# Mutating a nanobody against a phage integrase domain

The target was the N-terminal SAM-like domain of a phage integrase from Bacillota: MKRGFKIEEDALAWEKSYKEHCKKDMSKSFGEFYKNYESDIRPRIKESTWRTKEYVVKYKILPYFKDMPMSSIKPLDVLKWQNGLLEMHNKKGNELSGTYLKTIQSQLSAIFNHAVRYYDLNGNPVKKAGQ

The starting binder was a nanobody (VHH) of 125 residues: QVQLQESGGGTVQPGGSLKLSCSAAPEAFKPSTNFGWFRQAPGQEREFVAGIRWAATSGYYADSVKGRFTISRDNAMNAVYLQMNSVKAEDTAVYYCAANLGRRGRLYSRKDIYWGQGTQVTVSS

Computed backbone of the complex, before any changes:
Amino acid sequence: MKRGFKIEEDALAWEKSYKEHCKKDMSKSFGEFYKNYESDIRPRIKESTWRTKEYVVKYKILPYFKDMPMSSIKPLDVLKWQNGLLEMHNKKGNELSGTYLKTIQSQLSAIFNHAVRYYDLNGNPVKKAGQ
Amino acid sequence: QVQLQESGGGTVQPGGSLKLSCSAAPEAFKPSTNFGWFRQAPGQEREFVAGIRWAATSGYYADSVKGRFTISRDNAMNAVYLQMNSVKAEDTAVYYCAANLGRRGRLYSRKDIYWGQGTQVTVSS
Repeated sequence: MKRGFKIEEDALAWEKSYKEHCKKDMSKSFGEFYKNYESDIRPRIKESTWRTKEYVVKYKILPYFKDMPMSSIKPLDVLKWQNGLLEMHNKKGNELSGTYLKTIQSQLSAIFNHAVRYYDLNGNPVKKAGQ
Repeated sequence: QVQLQESGGGTVQPGGSLKLSCSAAPEAFKPSTNFGWFRQAPGQEREFVAGIRWAATSGYYADSVKGRFTISRDNAMNAVYLQMNSVKAEDTAVYYCAANLGRRGRLYSRKDIYWGQGTQVTVSS
């Protein structure tokens, strides 16, 4: 018997509370979660990389996902968003480049990977939508 | 082995505020570490109070303390804090700091959890 025989019960209670709060966090909107994501990763990202990510999220991701609960976003929602990106045009009137579209999708995927890894989200809908 | 030491306990009046500190060895301050506070009142089982992930701005709380207590961490000071506001008589307890180091592939493994010795908080008029 290890010292403090209740240690196992305490660890289980901690895990339960953590998972319950992860579920609560994932029921919040994508926009609210993005602030958690920003806070979680900003210290580890070079300024120039962060500014590029911030621009993409603000103008290409948030307009579609901002008010959707994180846990409610399905692969079909991602497909609809991707189709919308294909119809967008830059300031010169041209379609967004294939390279830029990949960058945008990568950024969304990174946000969902973070939620899977640290917030117990069940899966990354961007990966499931990619064909 | 990770050493944890709580401080800042004492007597506080109902409605008042108190700030607890938990110092830990530098090896506890890794990206995967979760810190937590537990408490045990006389005659009661130990209960979870608050936890915090690596990102020091996002804590999670038991319902009984939500909105009144705030957990935070300071990696430069190797410290975790519990700010207790609007304290009530039922907050009287020994408060324990804990560190869950977590590892790739084994998040929240029991054998990677370390506990402090506790600090007394007494809420009395």

The site was mostly helical. It included a stretch of the target bearing Asp10, Trp14, Ser17, Tyr18 and His21, another with Ser39, Asp40 and Arg44, and a third with Arg117, Tyr118 and the loop residue Tyr119. Numbering runs sequentially along each chain and follows no antibody scheme.

All structures and binding outcomes here were computed, and none was checked by experiment. Each mutant was compared with its parent, the best design up to that point.

## 1. R104G

Arg104, in the binder's CDR3, sat close to another positive charge, target Arg117. After R104G, the binder was predicted to hold the target about as tightly as the parent did, and the mutation was not kept.

Gly104 only grazed Arg117, and binder Arg110 gained a contact with target Ala11. The repulsion had probably cost little, as is common when water screens surface charges.

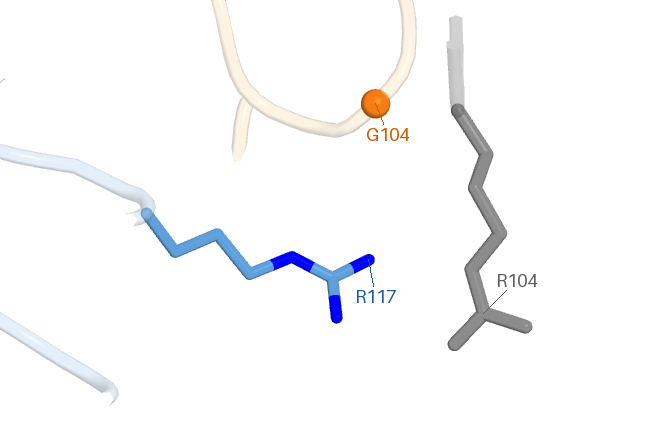
R104G beside target Arg117, with the old side chain in gray, the new residue in orange and the target in blue. In every panel, a dashed line is a polar contact in that particular model; the text follows the consensus of the predictions, so the two can differ.

## 2. P31I

Pro31, in the binder's CDR1, had no consistent contact with the target. In a word, the prediction for P31I was neutral, so the parent stayed.

Ile31 reached target Asp40 and Tyr118, while binder Arg53 gained a hydrogen bond to target Tyr119. Covering a charged aspartate with hydrocarbon may have offset the added packing.

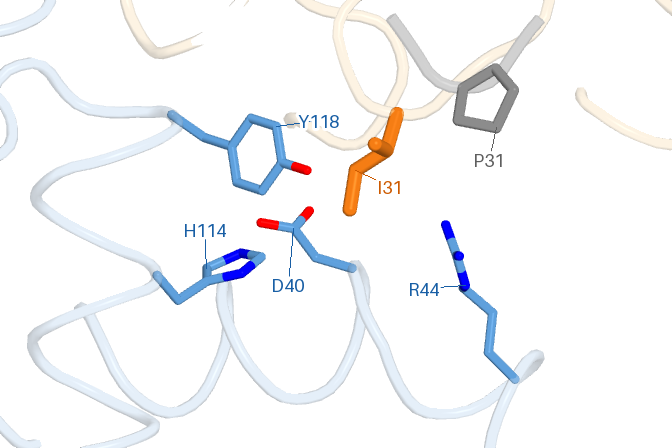
P31I with target Asp40, Arg44, His114 and Tyr118.

## 3. N100E

Asn100, in the binder's CDR3, lay against target Trp14. Relative to the parent, N100E was predicted to be detrimental to binding, and it was discarded.

The mutant could not be placed reliably on the target, leaving no new contacts to interpret. Plausibly, the longer, charged glutamate was hard to bury beside an indole ring.

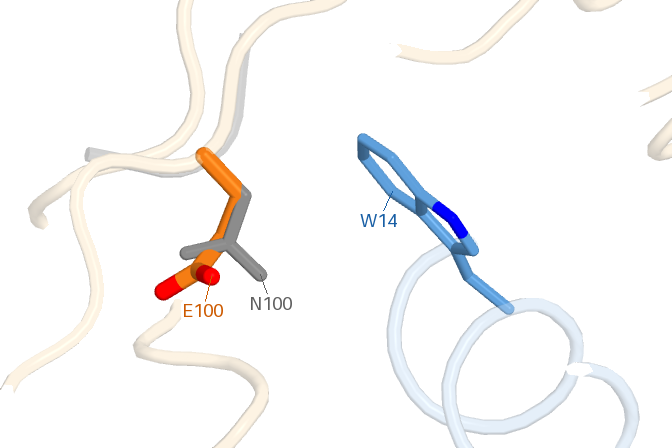
N100E with target Trp14.

## 4. P31E

Binder Pro31, still without a steady partner, was next replaced by glutamate. After P31E, the modelled grip on the target was about the same as the parent's, and proline stayed.

Glu31 formed a salt bridge with target Arg44 and both hydrogen-bonded to and leaned on target Tyr118. Binder Arg53 lost its hydrogen bond to the Tyr118 backbone, and binder Glu45 no longer sat near the like charge of target Glu9. Gains and losses may have cancelled.

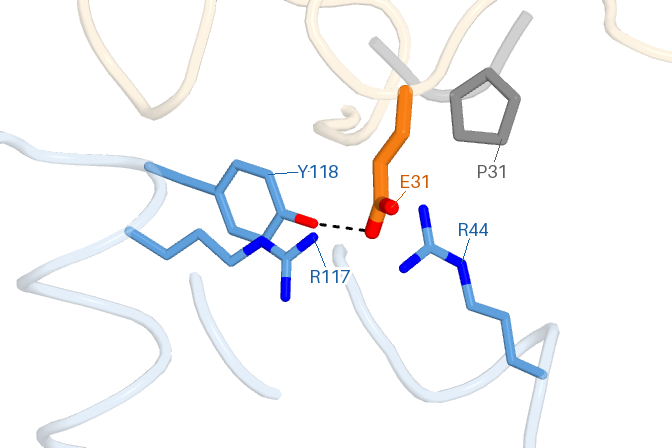
P31E with target Arg44, Arg117 and Tyr118.

## 5. F35V

Phe35, in the binder's CDR1, made only glancing contact with target Trp14. The computed verdict on F35V, in a word, was worse, and it was dropped.

No dependable bound arrangement emerged. So slight an original contact does not explain the loss, though the phenyl ring may have supported the nanobody's own fold.

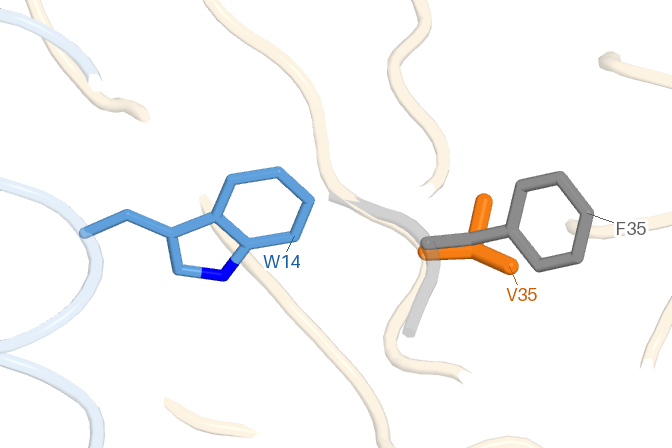
F35V with target Trp14.

## 6. N34E

The neighboring binder residue, Asn34, rested on target Trp14. N34E was expected to harm binding relative to the parent, so asparagine stayed.

The mutant's position on the target was uncertain. As at position 100, the likely problem was a longer side chain bringing a carboxylate up against the tryptophan.

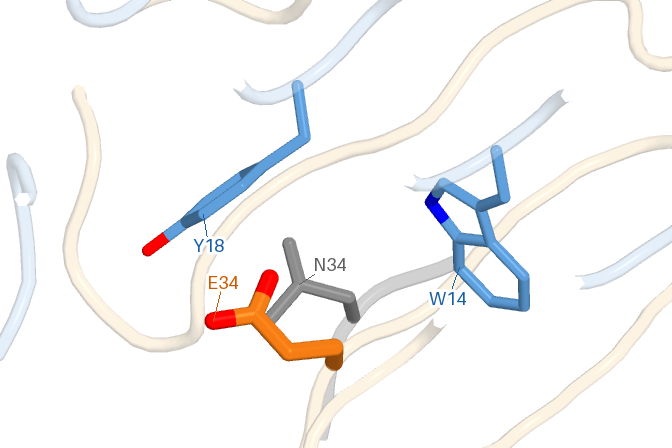
N34E with target Trp14 and Tyr18.

## 7. Y60T

Tyr60, in the binder's CDR2, hydrogen-bonded to target Trp14 and packed against Trp14, Tyr18 and His21. After Y60T, the binder was predicted to hold on more loosely than the parent, which was retained.

The modelled complex was too uncertain to read. Threonine has a hydroxyl too, but probably lacked the reach and flat surface to serve these aromatic partners.

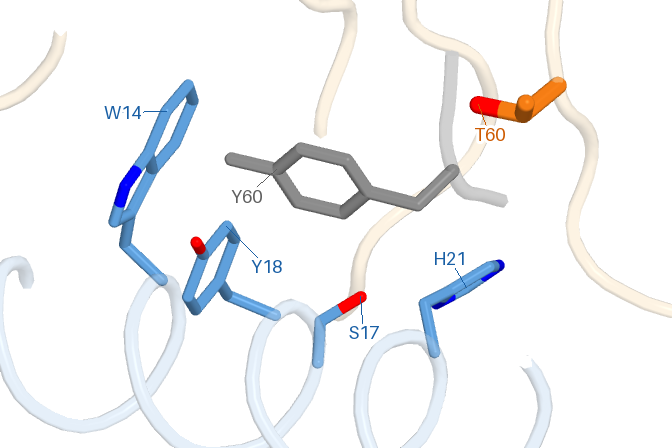
Y60T with target Trp14, Ser17, Tyr18 and His21.

## 8. R53M

Arg53, in the binder's CDR2, lay against target Tyr18 and Tyr119 and hydrogen-bonded to the backbone of Tyr118. Summed up in a word, the prediction for R53M was better. This mutant became the parent.

Met53 nestled against target Tyr18 and Tyr118, without the hydrogen bond. A flexible, nonpolar side chain probably suited these rings better than arginine, whose charge is costly to remove from water.

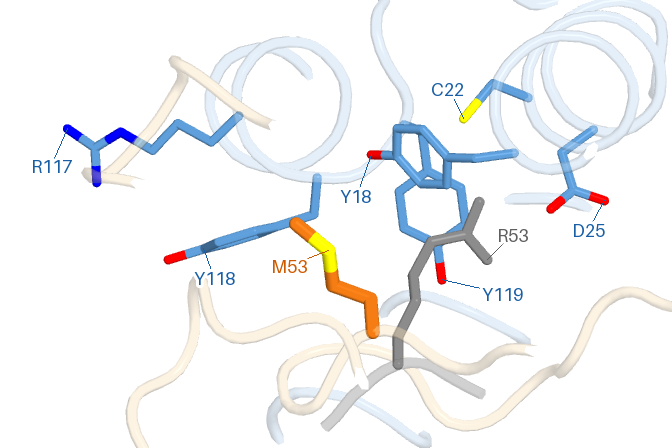
R53M with target residues including Tyr18, Tyr118 and Tyr119.

## 9. L107P

In the new parent, Leu107 of CDR3 touched target Tyr18. L107P was predicted to be neutral for binding and was not carried forward.

Pro107 left Tyr18 and merely brushed target Arg117. However, binder Tyr108 gained a hydrogen bond to the backbone of target Ala11, and binder Arg110 met target Leu12 and formed a salt bridge with target Glu15. The loop seemed to compensate by rearranging.

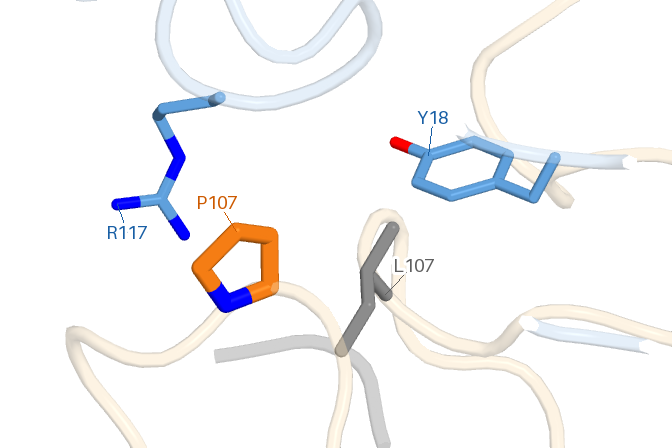
L107P with target Tyr18 and Arg117.

## 10. N34S

Binder Asn34, which lay on target Trp14, was changed to serine. After N34S, the binder was expected to hold on about as firmly as the parent, which stayed in place.

Ser34 kept the Trp14 contact. Taken with N34E, this suggested room for a small, uncharged residue, though it did not reveal whether glutamate's size or charge had mattered more.

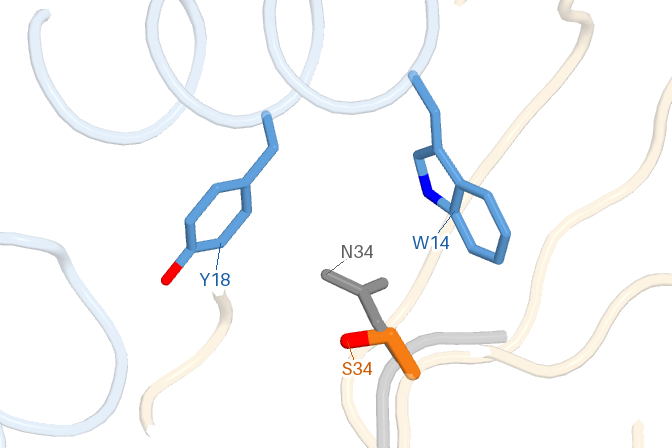
N34S with target Trp14 and Tyr18.

## 11. A56V

Ala56, in the binder's CDR2, sat against target Tyr119. Relative to the parent, A56V was predicted to benefit binding. It was kept, making the parent R53M + A56V.

Val56 had the same partner. Its extra methyl groups probably covered the tyrosine ring more fully, improving a contact that already existed.

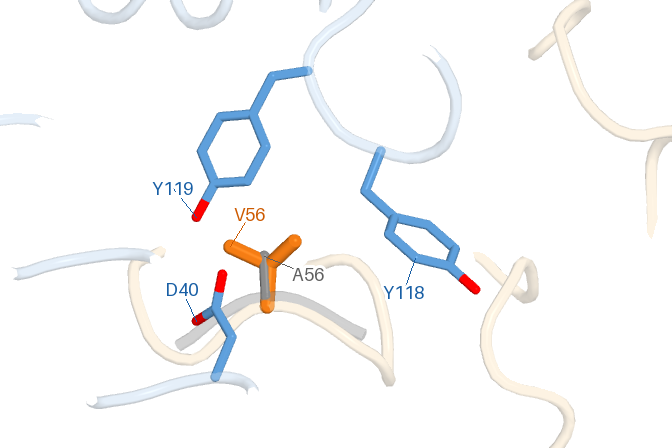
A56V with target Asp40, Tyr118 and Tyr119.

## 12. T57I

In this parent, Thr57 of CDR2 touched target Ser39 and hydrogen-bonded to Ser39 and Asp40, with a backbone hydrogen bond to Asp40 as well. The one-word prediction for T57I was neutral, and threonine stayed.

Ile57 lost the side-chain hydrogen bonds but kept the packing and the backbone bond. The hydroxyl's bonds may have been worth little more than bonds to water.

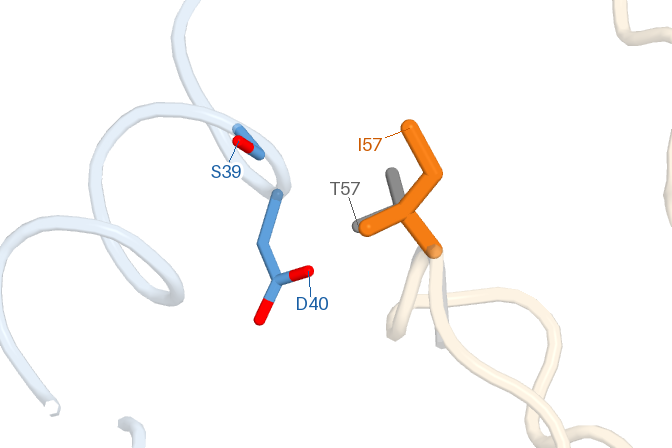
T57I with target Ser39 and Asp40.

## 13. G36A

Gly36, in the binder's CDR1, scarcely reached target Trp14. G36A was computed to be neutral for binding relative to the parent and was not adopted.

The added methyl group settled against Trp14. There was apparently space for it, but little to gain by filling that space.

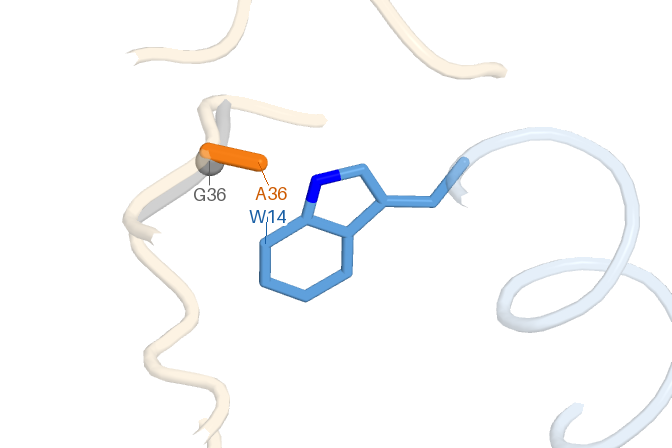
G36A with target Trp14.

## 14. Y60I

Binder Tyr60 now contacted target Trp14, Ser17, Tyr18 and His21, and still hydrogen-bonded to Trp14. After Y60I, the binder was predicted to hold the target far more loosely than the parent did, and the mutation was rejected.

Ile60 still touched Ser17, Tyr18 and His21, but lost both the packing and the hydrogen bond with Trp14. Nonpolar bulk alone apparently could not replace tyrosine.

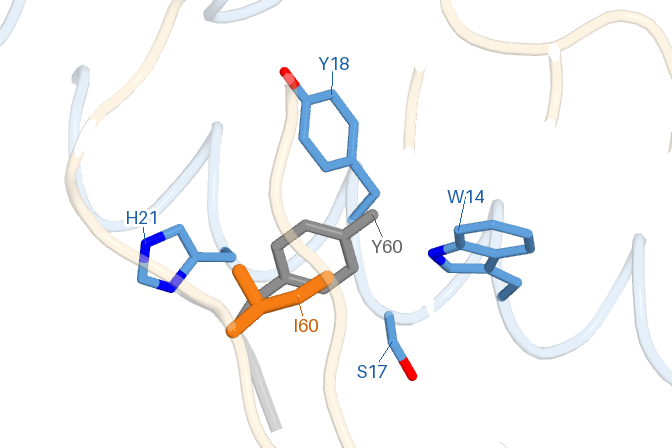
Y60I with target Trp14, Ser17, Tyr18 and His21.

## 15. Y60T

Binder Tyr60, with those same partners, was again changed to threonine, this time in the R53M + A56V parent. In short, the prediction was far worse, and tyrosine stayed.

Thr60 hydrogen-bonded to target Ser17 and touched Ser17 and His21, while binder Ser58 gained a hydrogen bond to His21. Position 60 no longer reached target Trp14 or Tyr18. Losing Trp14 was common to this mutant and Y60I, making it the likeliest cause.

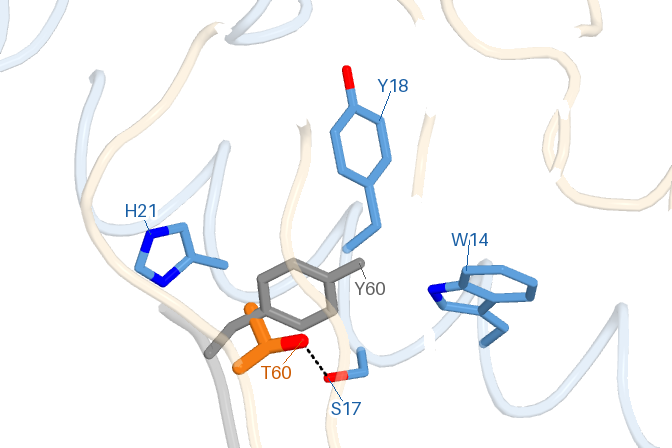
Y60T among target Trp14, Ser17, Tyr18 and His21.

## 16. P31L

By this stage, binder Pro31 rested against target Tyr118. Relative to the parent, P31L was predicted to leave binding much the same, and it was set aside.

Leu31 touched target Arg44 as well as Tyr118, but binder Arg73 came near the like charge of Arg44. With isoleucine and glutamate also neutral earlier, position 31 seemed to be a tolerant edge of the interface.

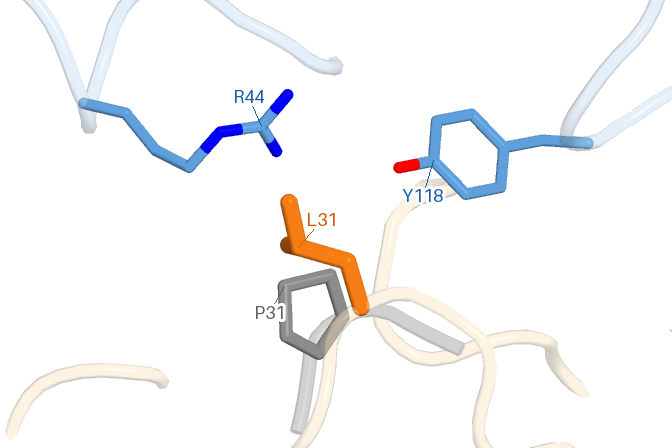
P31L with target Arg44 and Tyr118.

## 17. A55Y

Ala55, in the binder's CDR2, also lay against target Tyr118. In a word, the computed effect of A55Y was neutral, and the parent was unchanged.

Tyr55 kept that contact and added target Arg44. Binder Glu45 gained a salt bridge with target Lys6, while binder Arg73 again approached Arg44. That repulsion may have offset the gains, but the contacts did not settle the matter.

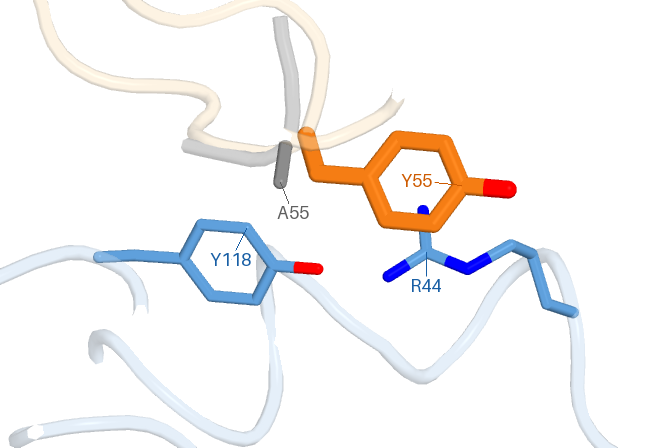
A55Y with target Arg44 and Tyr118.

## The final design and what the target wants

The best design was R53M + A56V. It was predicted to bind far better than the starting nanobody, with moderate confidence in the modelled interface.

Its sequence was: QVQLQESGGGTVQPGGSLKLSCSAAPEAFKPSTNFGWFRQAPGQEREFVAGIMWAVTSGYYADSVKGRFTISRDNAMNAVYLQMNSVKAEDTAVYYCAANLGRRGRLYSRKDIYWGQGTQVTVSS

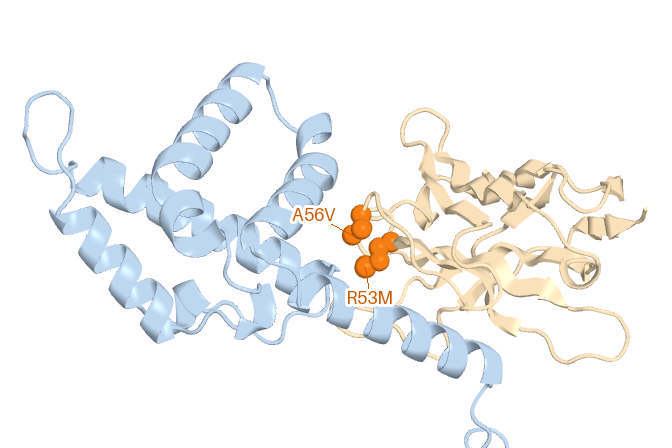
The final complex, with the target in pale blue, the binder in pale orange and the side chains changed by R53M + A56V as orange spheres.

The predictions favored a binder built around target Trp14. Binder Tyr60 was the clearest requirement, offering a ring for packing and a hydrogen bond to the tryptophan. Beside the same indole, small uncharged side chains were preferred to glutamate: asparagine or serine at binder position 34, and asparagine at 100. The binder's framework residues Phe38 and Phe48 also covered Trp14, and its Arg46 paired with target Asp10, although these positions were never varied.

Both predicted gains came where CDR2 met target Tyr18, Tyr118 and Tyr119. This patch favored moderately sized nonpolar side chains, namely methionine at binder position 53 and valine at 56.

The predictions argued against shortening binder Tyr60, shrinking binder Phe35 to valine, or placing glutamate against target Trp14. They gave little reason to add contacts at binder positions 31, 36 and 55, or to remove the charge at 104. An extra contact, even a salt bridge, did not by itself mean tighter predicted binding.